Client: The target is a SnoaL-like domain-containing protein, and the binder is a nanobody.

Target sequence: MTAKELVKDFYKSNAFLDSKLLDIYMHADVSLDWNSSKGFIQMNKEEMVKIIDQMSKAYHSSRIYITHLLEDNNKITVRYNHYVKTIENPREEMILANFMVIWEIKDEKLYRGFQMSQLS

Starting nanobody: QVQLVESGGGLVQAGGSLRLSCAASGSISNMLEVGWYRQAPGKQREVVATSYFGYFTYYADSVKGRFTISRDNDKNTVDLQMNNLKPEDTADYYCRAVRGSPRGSSTDYWGQGTQVTVSS

Here is the predicted structure of the unmutated complex.
């Protein structure tokens, strides 16, 4: 599995609502730097598990639409839109945010992420 | 649509506590963001605390450790517990909610505000 295929498979997976899937994709020492409109957030794998567990309590479904997937050596750039449906209103889909992220791959796992997002 | 009504403002001595409440006329569970902003005389409106992406919490540096935002989706309320109040916390406090859409646009709803005065 190439670095590009690994990243694509992750974003197509159900890992955003099922934290048990993170071990398939994430390096044990993974970190994600995330600059959002509210500020900077840095997460390790334990913090990602916590966030995904809380997302599964709020959202019935999560859908990722990849607009761009680019590769330069072991760095993969992904631009994507994240759509959700809430548990309280499961028939209405809304965009959660638009994202751009650079992933660095180590040992065939996602190792370092550098993410930006904005609500529109 | 959604109307937001703040309550709980008033006069308090430095070191004291207040609890602000924001009542929404509709569901807040599917909002991208709900939270509290403030504006002191002669200053720009600034973020105080928000709950966004369903469950993330943001606090301005000036209020971290002293203020706590809480959301009750059943009652459609967003509360701000303010402890160890300082004169610089004196401001009009506004509730805000942001509704997303499938196409990425958003709609802001603002309350009328509630005045908080912290005396020395």
């Amino acid at each position: 599995m190439t670095a590009k295929e690994l990243v694509k498979d992750f974003y197509k997976s159900n890992a955003f609502l099922d934290s048990k899937l993170l071990d398939i994709y994430m390096h044990a020492d993974v970190s994600l730097d995330w600059n959002s409109s509210k500020g900077f957030i840095q997460m390790n794998k334990e913090e990602m598990v916590k966030i995904i567990d809380q997302m599964s309590k709020a959202y019935h479904s999560s859908r990722i639409y990849i607009t761009h997937l680019l590769e330069d050596n072991n760095k993969i750039t992904v631009r994507y839109n994240h759509y959700v449906k809430t548990i309280e209103n499961p028939r209405e889909e809304m965009i959660l945010a638009n994202f751009m992220v650079i992933w660095e791959i180590k040992d065939e796992k996602l190792y370092r992420g550098f993410q930006m997002s904005q609500l529109s | 649509q959604v109307q937001l009504v703040e309550s709980g403002g008033g006069l308090v001595q430095a070191g004291g506590s207040l609890r602000l409440s924001c009542a929404a006329s509709g569901s807040i569970s599917n909002m991208l963001e709900v939270g509290w902003y403030r504006q002191a005389p002669g200053k720009q409106r600034e973020v105080v605390a928000t709950s966004y992406f369903g469950y993330f919490t943001y606090y301005a540096d000036s209020v971290k450790g002293r203020f706590t935002i809480s959301r009750d989706n059943d009652k459609n309320t967003v509360d701000l517990q303010m402890n160890n109040l300082k004169p610089e916390d004196t401001a009009d406090y506004y509730c805000r909610a942001v509704r997303g859409s499938p196409r990425g646009s958003s709609t802001d709803y603002w309350g009328q505000g509630t005045q908080v005065t912290v005396s020395s």

What is the site like?

Consultant: It combines hydrophobic strand and helix residues with polar and charged loops. Structures and outcomes here are computed, not measured, with each variant judged by how a prediction model scores its interface. Numbering runs sequentially along each chain, without an antibody scheme. The best design so far is our template, beginning with the starting nanobody, which has no reliable pose.

Client: What do the binder changes S29→T in CDR1 and G104→N in CDR3 do?

Consultant: This mutant scores below the template. Both side chains grow, but with no trustworthy pose, contacts cannot explain the drop.

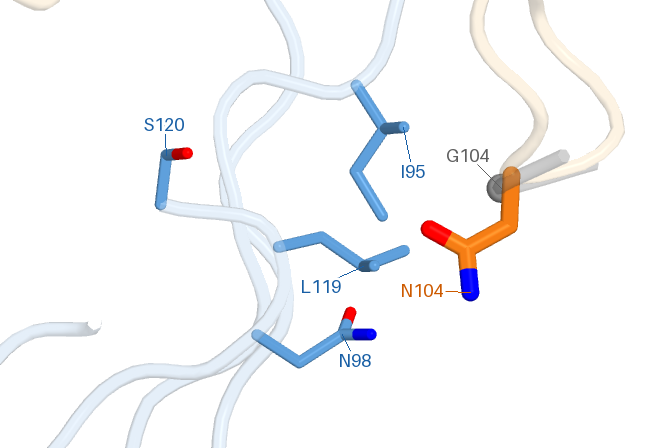
Binder change G104→N with target I95, N98, L119 and S120; close-ups show the old side chain in gray, the new in orange and target residues in blue. Here and below, any dashes link polar atoms that lie close in one sampled model; the discussion ignores those that don't recur across predictions.

Client: And N30→D, Y58→D and S101→A, one in each CDR?

Consultant: The predicted effect is negative. The mutant gains negative charge and loses an aromatic ring, and its placement stays uncertain.

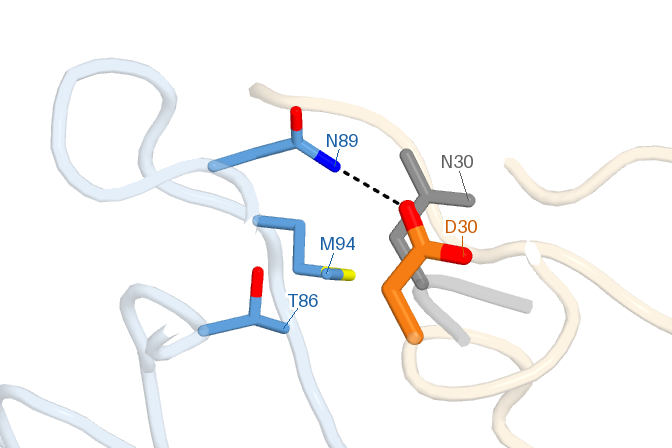
Binder change N30→D with target T86, N89 and M94.

Client: What about E33→D in CDR1?

Consultant: It ranks lower. Aspartate keeps the charge with a shorter reach, though no dependable pose shows whether that is the reason.

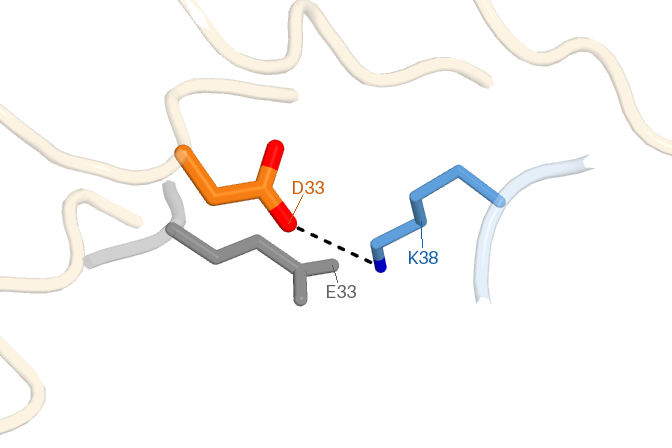
Binder change E33→D with target K38.

Client: Suppose CDR2 gets F53→G and G54→S.

Consultant: That is inferior by the score. A large hydrophobic group disappears and the loop's flexibility shifts, without producing a clear binding mode.

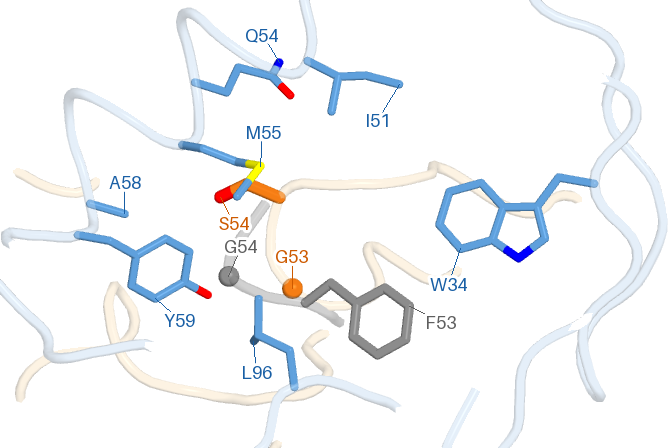
Binder changes F53→G and G54→S with target residues including W34, Y59 and L96.

Client: How does P102→Y in CDR3 fare?

Consultant: The modelled interaction gets weaker. Tyrosine trades proline's backbone constraint for a bulky ring, and the pose remains unresolved.

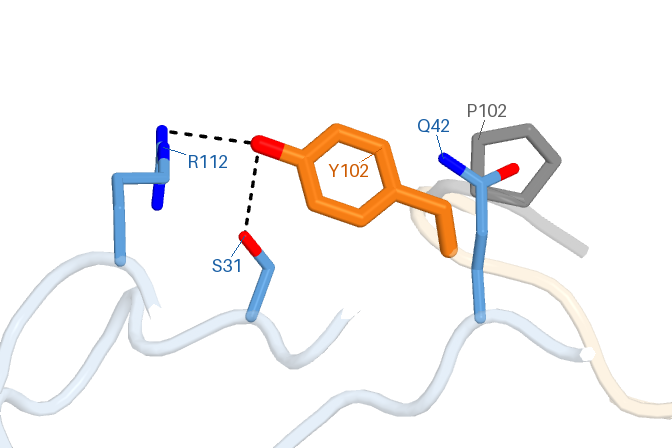
Binder change P102→Y with target S31, Q42 and R112, the old binder laid onto the new pose.

Client: What happens with Y52→K in CDR2 and S101→N in CDR3?

Consultant: The pair ranks lower. A flexible cation replaces an aromatic ring and a hydroxyl becomes an amide, but neither has contacts I can trust.

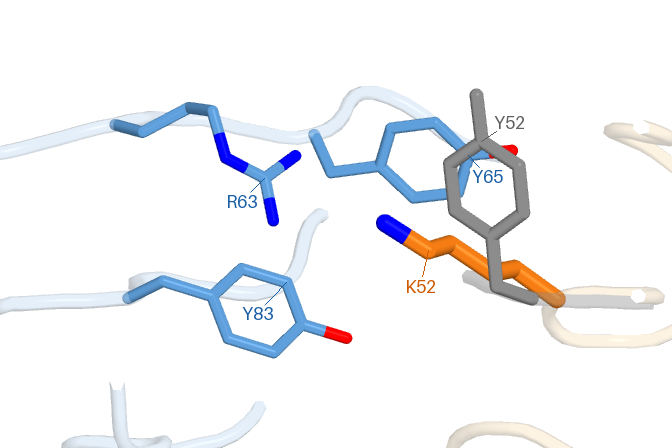
Binder change Y52→K with target R63, Y65 and Y83, the old binder laid onto the new pose.

Client: And T50→R with Y55→K, both in CDR2?

Consultant: They score below the template. Adding positive charge leaves the pose unsettled, and the starting nanobody remains our template.

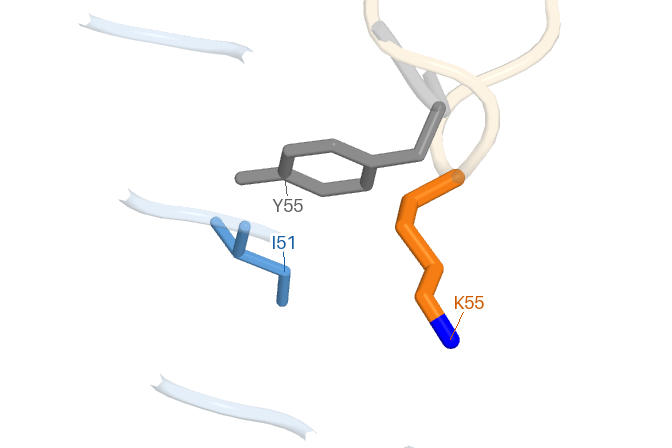
Binder change Y55→K with target I51, the old binder laid onto the new pose.

Client: What about Y55→I and Y58→F in the same loop?

Consultant: This mutant is superior by the score, and a credible pose emerges. Binder I55 rests against the target's helical Q54 and M55, while binder F58 lies against target K38, G39 and I41. Both changes remove a hydroxyl, which plausibly suits these largely nonpolar contacts, though I cannot divide the credit. Both enter the template.

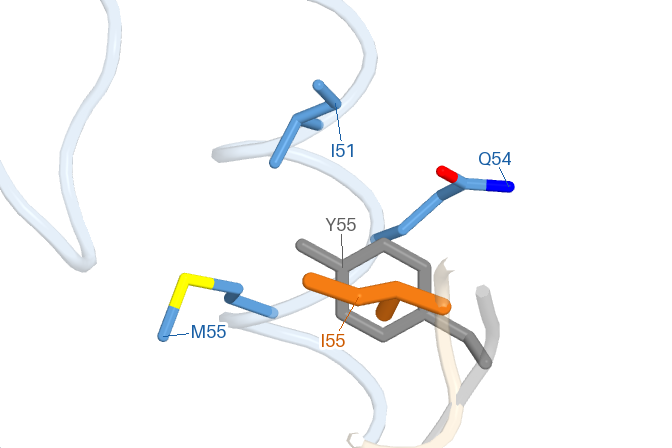
Binder change Y55→I with target I51, Q54 and M55.

Client: How about S29→R, F56→L and G100→Q, across the three CDRs?

Consultant: The predicted effect is negative, and the pose becomes unreliable. In the template, binder S29 hydrogen-bonds to target E88, binder F56 sits against target W34, I41 and I51, and binder G100 grazes target M94. Any of the three changes could be responsible.

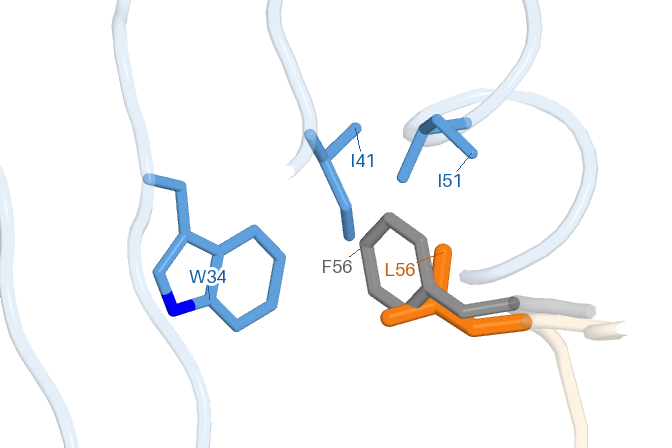
Binder change F56→L with target W34, I41 and I51.

Client: And G100→S alone?

Consultant: The modelled interaction gets stronger. Where glycine only brushed target M94, serine hydrogen-bonds to the backbone of target I95. That bond likely outweighs the losses elsewhere: binder N30's packing with target T86, binder F58's with target G39, and binder Y37's hydrogen bond to target K38. S100 joins the template.

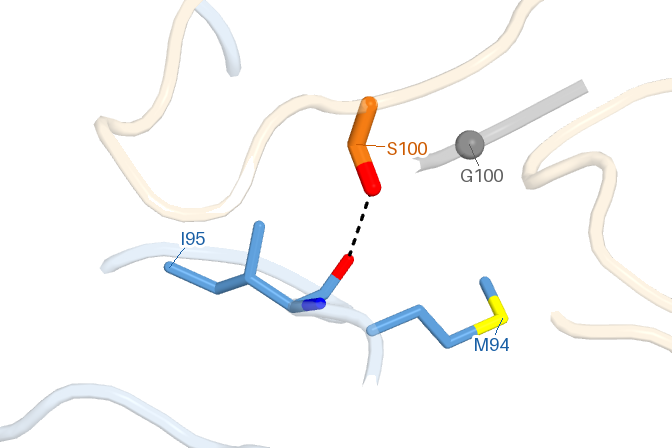
Binder change G100→S with target M94 and I95.

Client: What do N30→Q and L32→I do in CDR1?

Consultant: The mutant ranks about level, so the template stands. Binder N30 hydrogen-bonds to target T86, N89 and E92; glutamine keeps only the E92 bond but still leans on N89. Binder residue 32 keeps target L96 and trades L119 for M94. Binder Y37 regains its bond to target K38, so gains and losses may cancel.

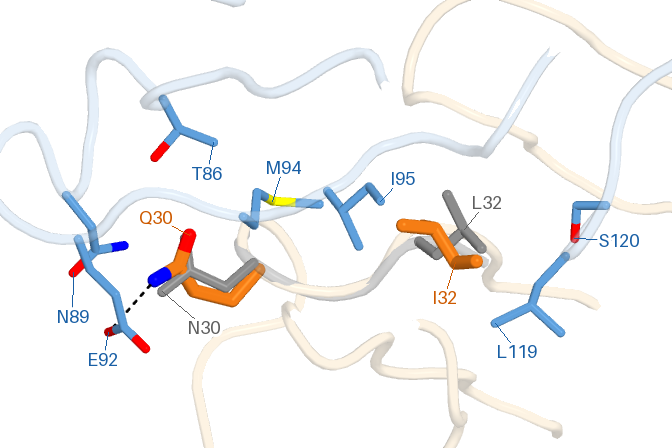
Binder changes N30→Q and L32→I with target residues including N89, E92, M94 and L119.

Client: What about S29→P, also in CDR1?

Consultant: The score is essentially unchanged, and the template stays. Proline gives up serine's hydrogen bond to target N89, keeps touching E88 and adds T86, while binder Y52 reaches target L119. The new packing may offset the lost bond.

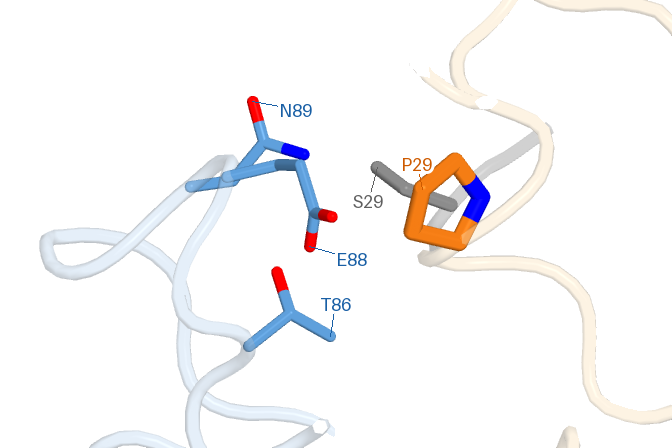
Binder change S29→P with target T86, E88 and N89.

Client: Suppose we combine L32→I, F53→V and I55→Y.

Consultant: That scores far below the template. Binder F53 nestles among target W34, L96, A97 and F99, with a backbone hydrogen bond to Y59; valine merely touches Y59. Tyrosine at binder position 55 loses target M55 and only skims Q54. Binder residue 32 again swaps target L119 for M94, and binder T50 meets target K38. I suspect the lost CDR2 packing, but no change is isolated.

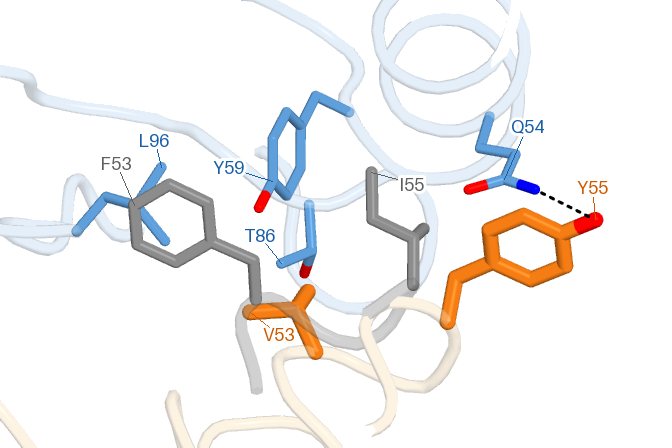
Binder changes F53→V and I55→Y with target Q54, Y59, T86 and L96, the old binder laid onto the new pose.

Client: What does L32→I do by itself?

Consultant: It scores about the same, so the template keeps leucine. Isoleucine retains target L96 and L119 and adds M94. Either aliphatic shape seems to fit, which points to the CDR2 changes for the previous mutant's fall.

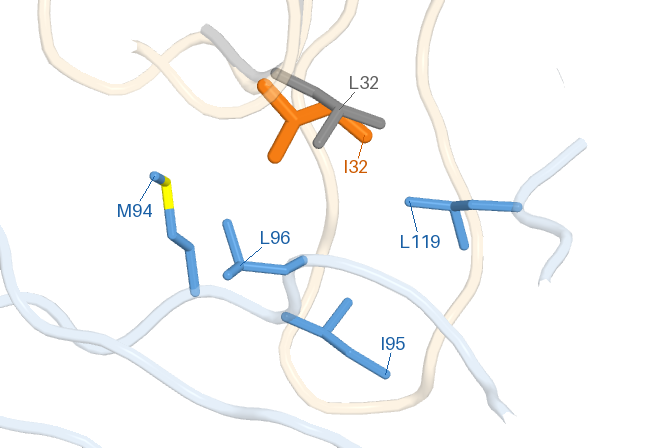
Binder change L32→I with target M94, I95, L96 and L119.

Client: And S29→N with F56→L?

Consultant: This mutant is inferior by the score. Asparagine stays against target E88 but lacks serine's bond to N89. Leucine holds target W34 and I51 but misses I41, and binder L32 loses target L119. New contacts from binder E33, Y37 and Y52 apparently don't compensate. Since proline lost the N89 bond without penalty, the smaller side chain at 56 is the likelier cause.

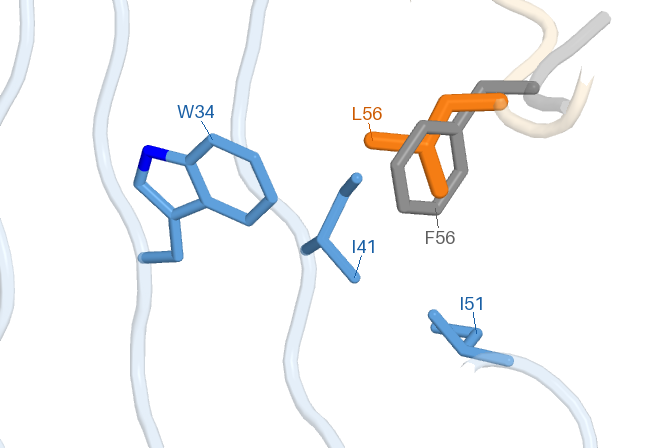
Binder change F56→L with target W34, I41 and I51.

Client: How do F53→Y and F56→V fare?

Consultant: The modelled interaction gets much weaker, and no believable pose remains. Both template phenylalanines press on target W34 and its hydrophobic neighbours. A hydroxyl at 53 may be hard to bury, and valine may be too short at 56; either could upset the fit.

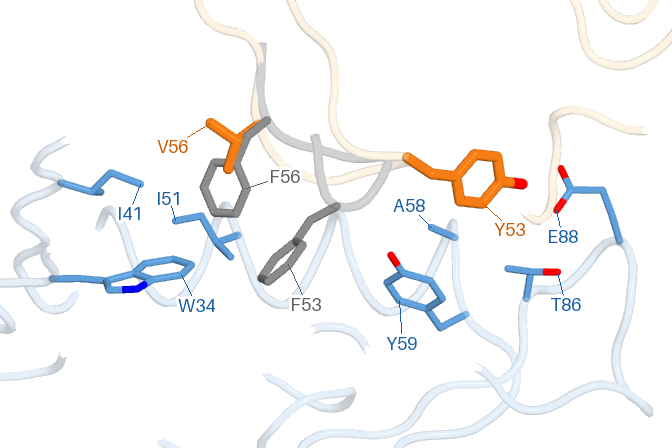
Binder changes F53→Y and F56→V with target residues including W34, I41, I51 and Y59, the mutant laid onto the earlier design's pose.

Client: What about S29→P, N30→Q and Y52→L together?

Consultant: The mutant ranks far higher and becomes the template. Binder residue 52 switches from target K38, as tyrosine, to target W34, as leucine. Binder P29 touches target E88 without serine's bond to N89, and binder Q30 rests on target N89, keeping only asparagine's bond to E92. Binder F58 recovers target G39, while binder F53 loses target A97. The CDR1 changes made little difference in earlier mutants, so leucine's hydrophobic contact is a plausible cause, but it is untested alone and the three may cooperate.

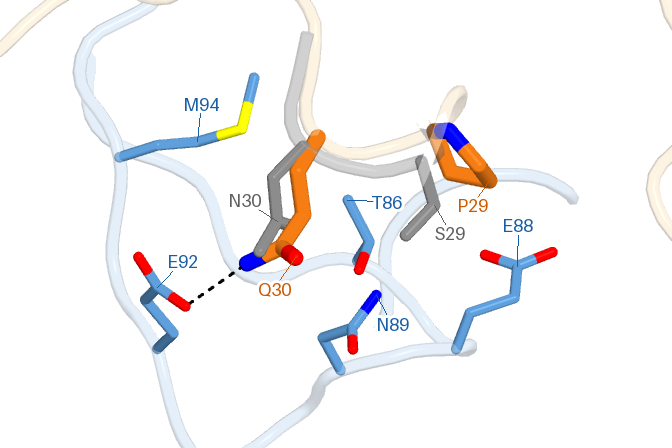
Binder changes N30→Q and S29→P with target T86, E88, N89, E92 and M94.

Client: And S100→V in CDR3?

Consultant: The predicted effect is negative, so serine stays. Valine has no hydroxyl, loses the bond to the target I95 backbone, and makes only glancing contact with M94 and I95. Binder S27 also loses its bond to target N89, and binder L52 its contact with target W34. As with glycine, the missing hydrogen bond probably matters.

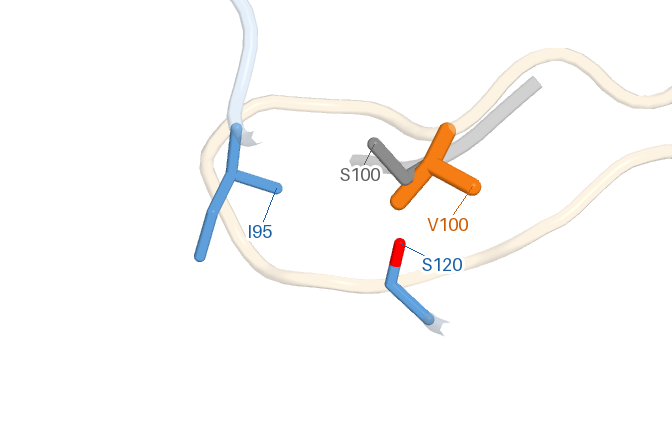
Binder change S100→V with target I95 and S120.

Client: Which design is best overall?

Consultant: The template carrying S29→P, N30→Q, Y52→L, Y55→I, Y58→F and G100→S. It ranks far above the start and has a confidently predicted interface, though whether it really binds is unknown.

Final sequence: QVQLVESGGGLVQAGGSLRLSCAASGSIPQMLEVGWYRQAPGKQREVVATSLFGIFTFYADSVKGRFTISRDNDKNTVDLQMNNLKPEDTADYYCRAVRSSPRGSSTDYWGQGTQVTVSS

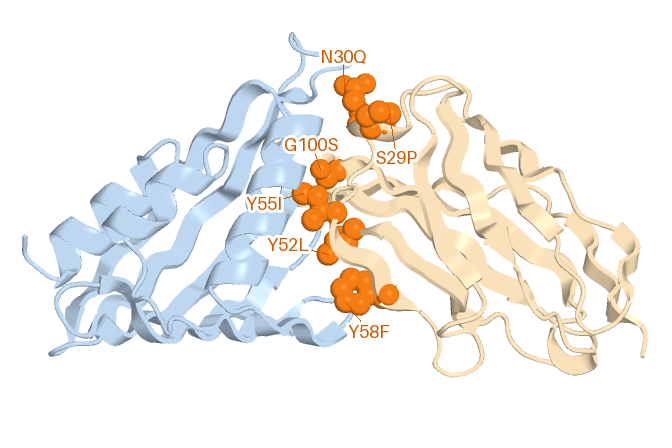
The whole final complex, with the target pale blue, the binder pale orange and side chains that differ from the start as orange spheres.

Client: So what does this target want from a binder?

Consultant: The predictions favor a hydrophobic CDR2. Binder L52, F53 and F56 gather around target W34, with F53 reaching L96 and F99, and F56 reaching I41, M43 and I51. Binder I55 covers the target helix at I51, Q54 and M55, and binder F58 covers target K38, G39 and I41.

Around that core, they favor serine at binder position 100 to bond with the target I95 backbone, and leucine or isoleucine at 32 near target M94 and L119. Binder S27, Q30 and framework N73 hydrogen-bond to target N89, E92 and E88, respectively, while position 29 accepts serine or proline. Binder E33 and R99 form salt bridges with target K38 and E92, although binder R96 sits near the like charge of K38.

The predictions argue against glycine or valine at binder position 100 and against shortening E33. They also discourage replacing F53 or F56, or putting lysine at 52 or 55, though that evidence comes only from mutants with several changes.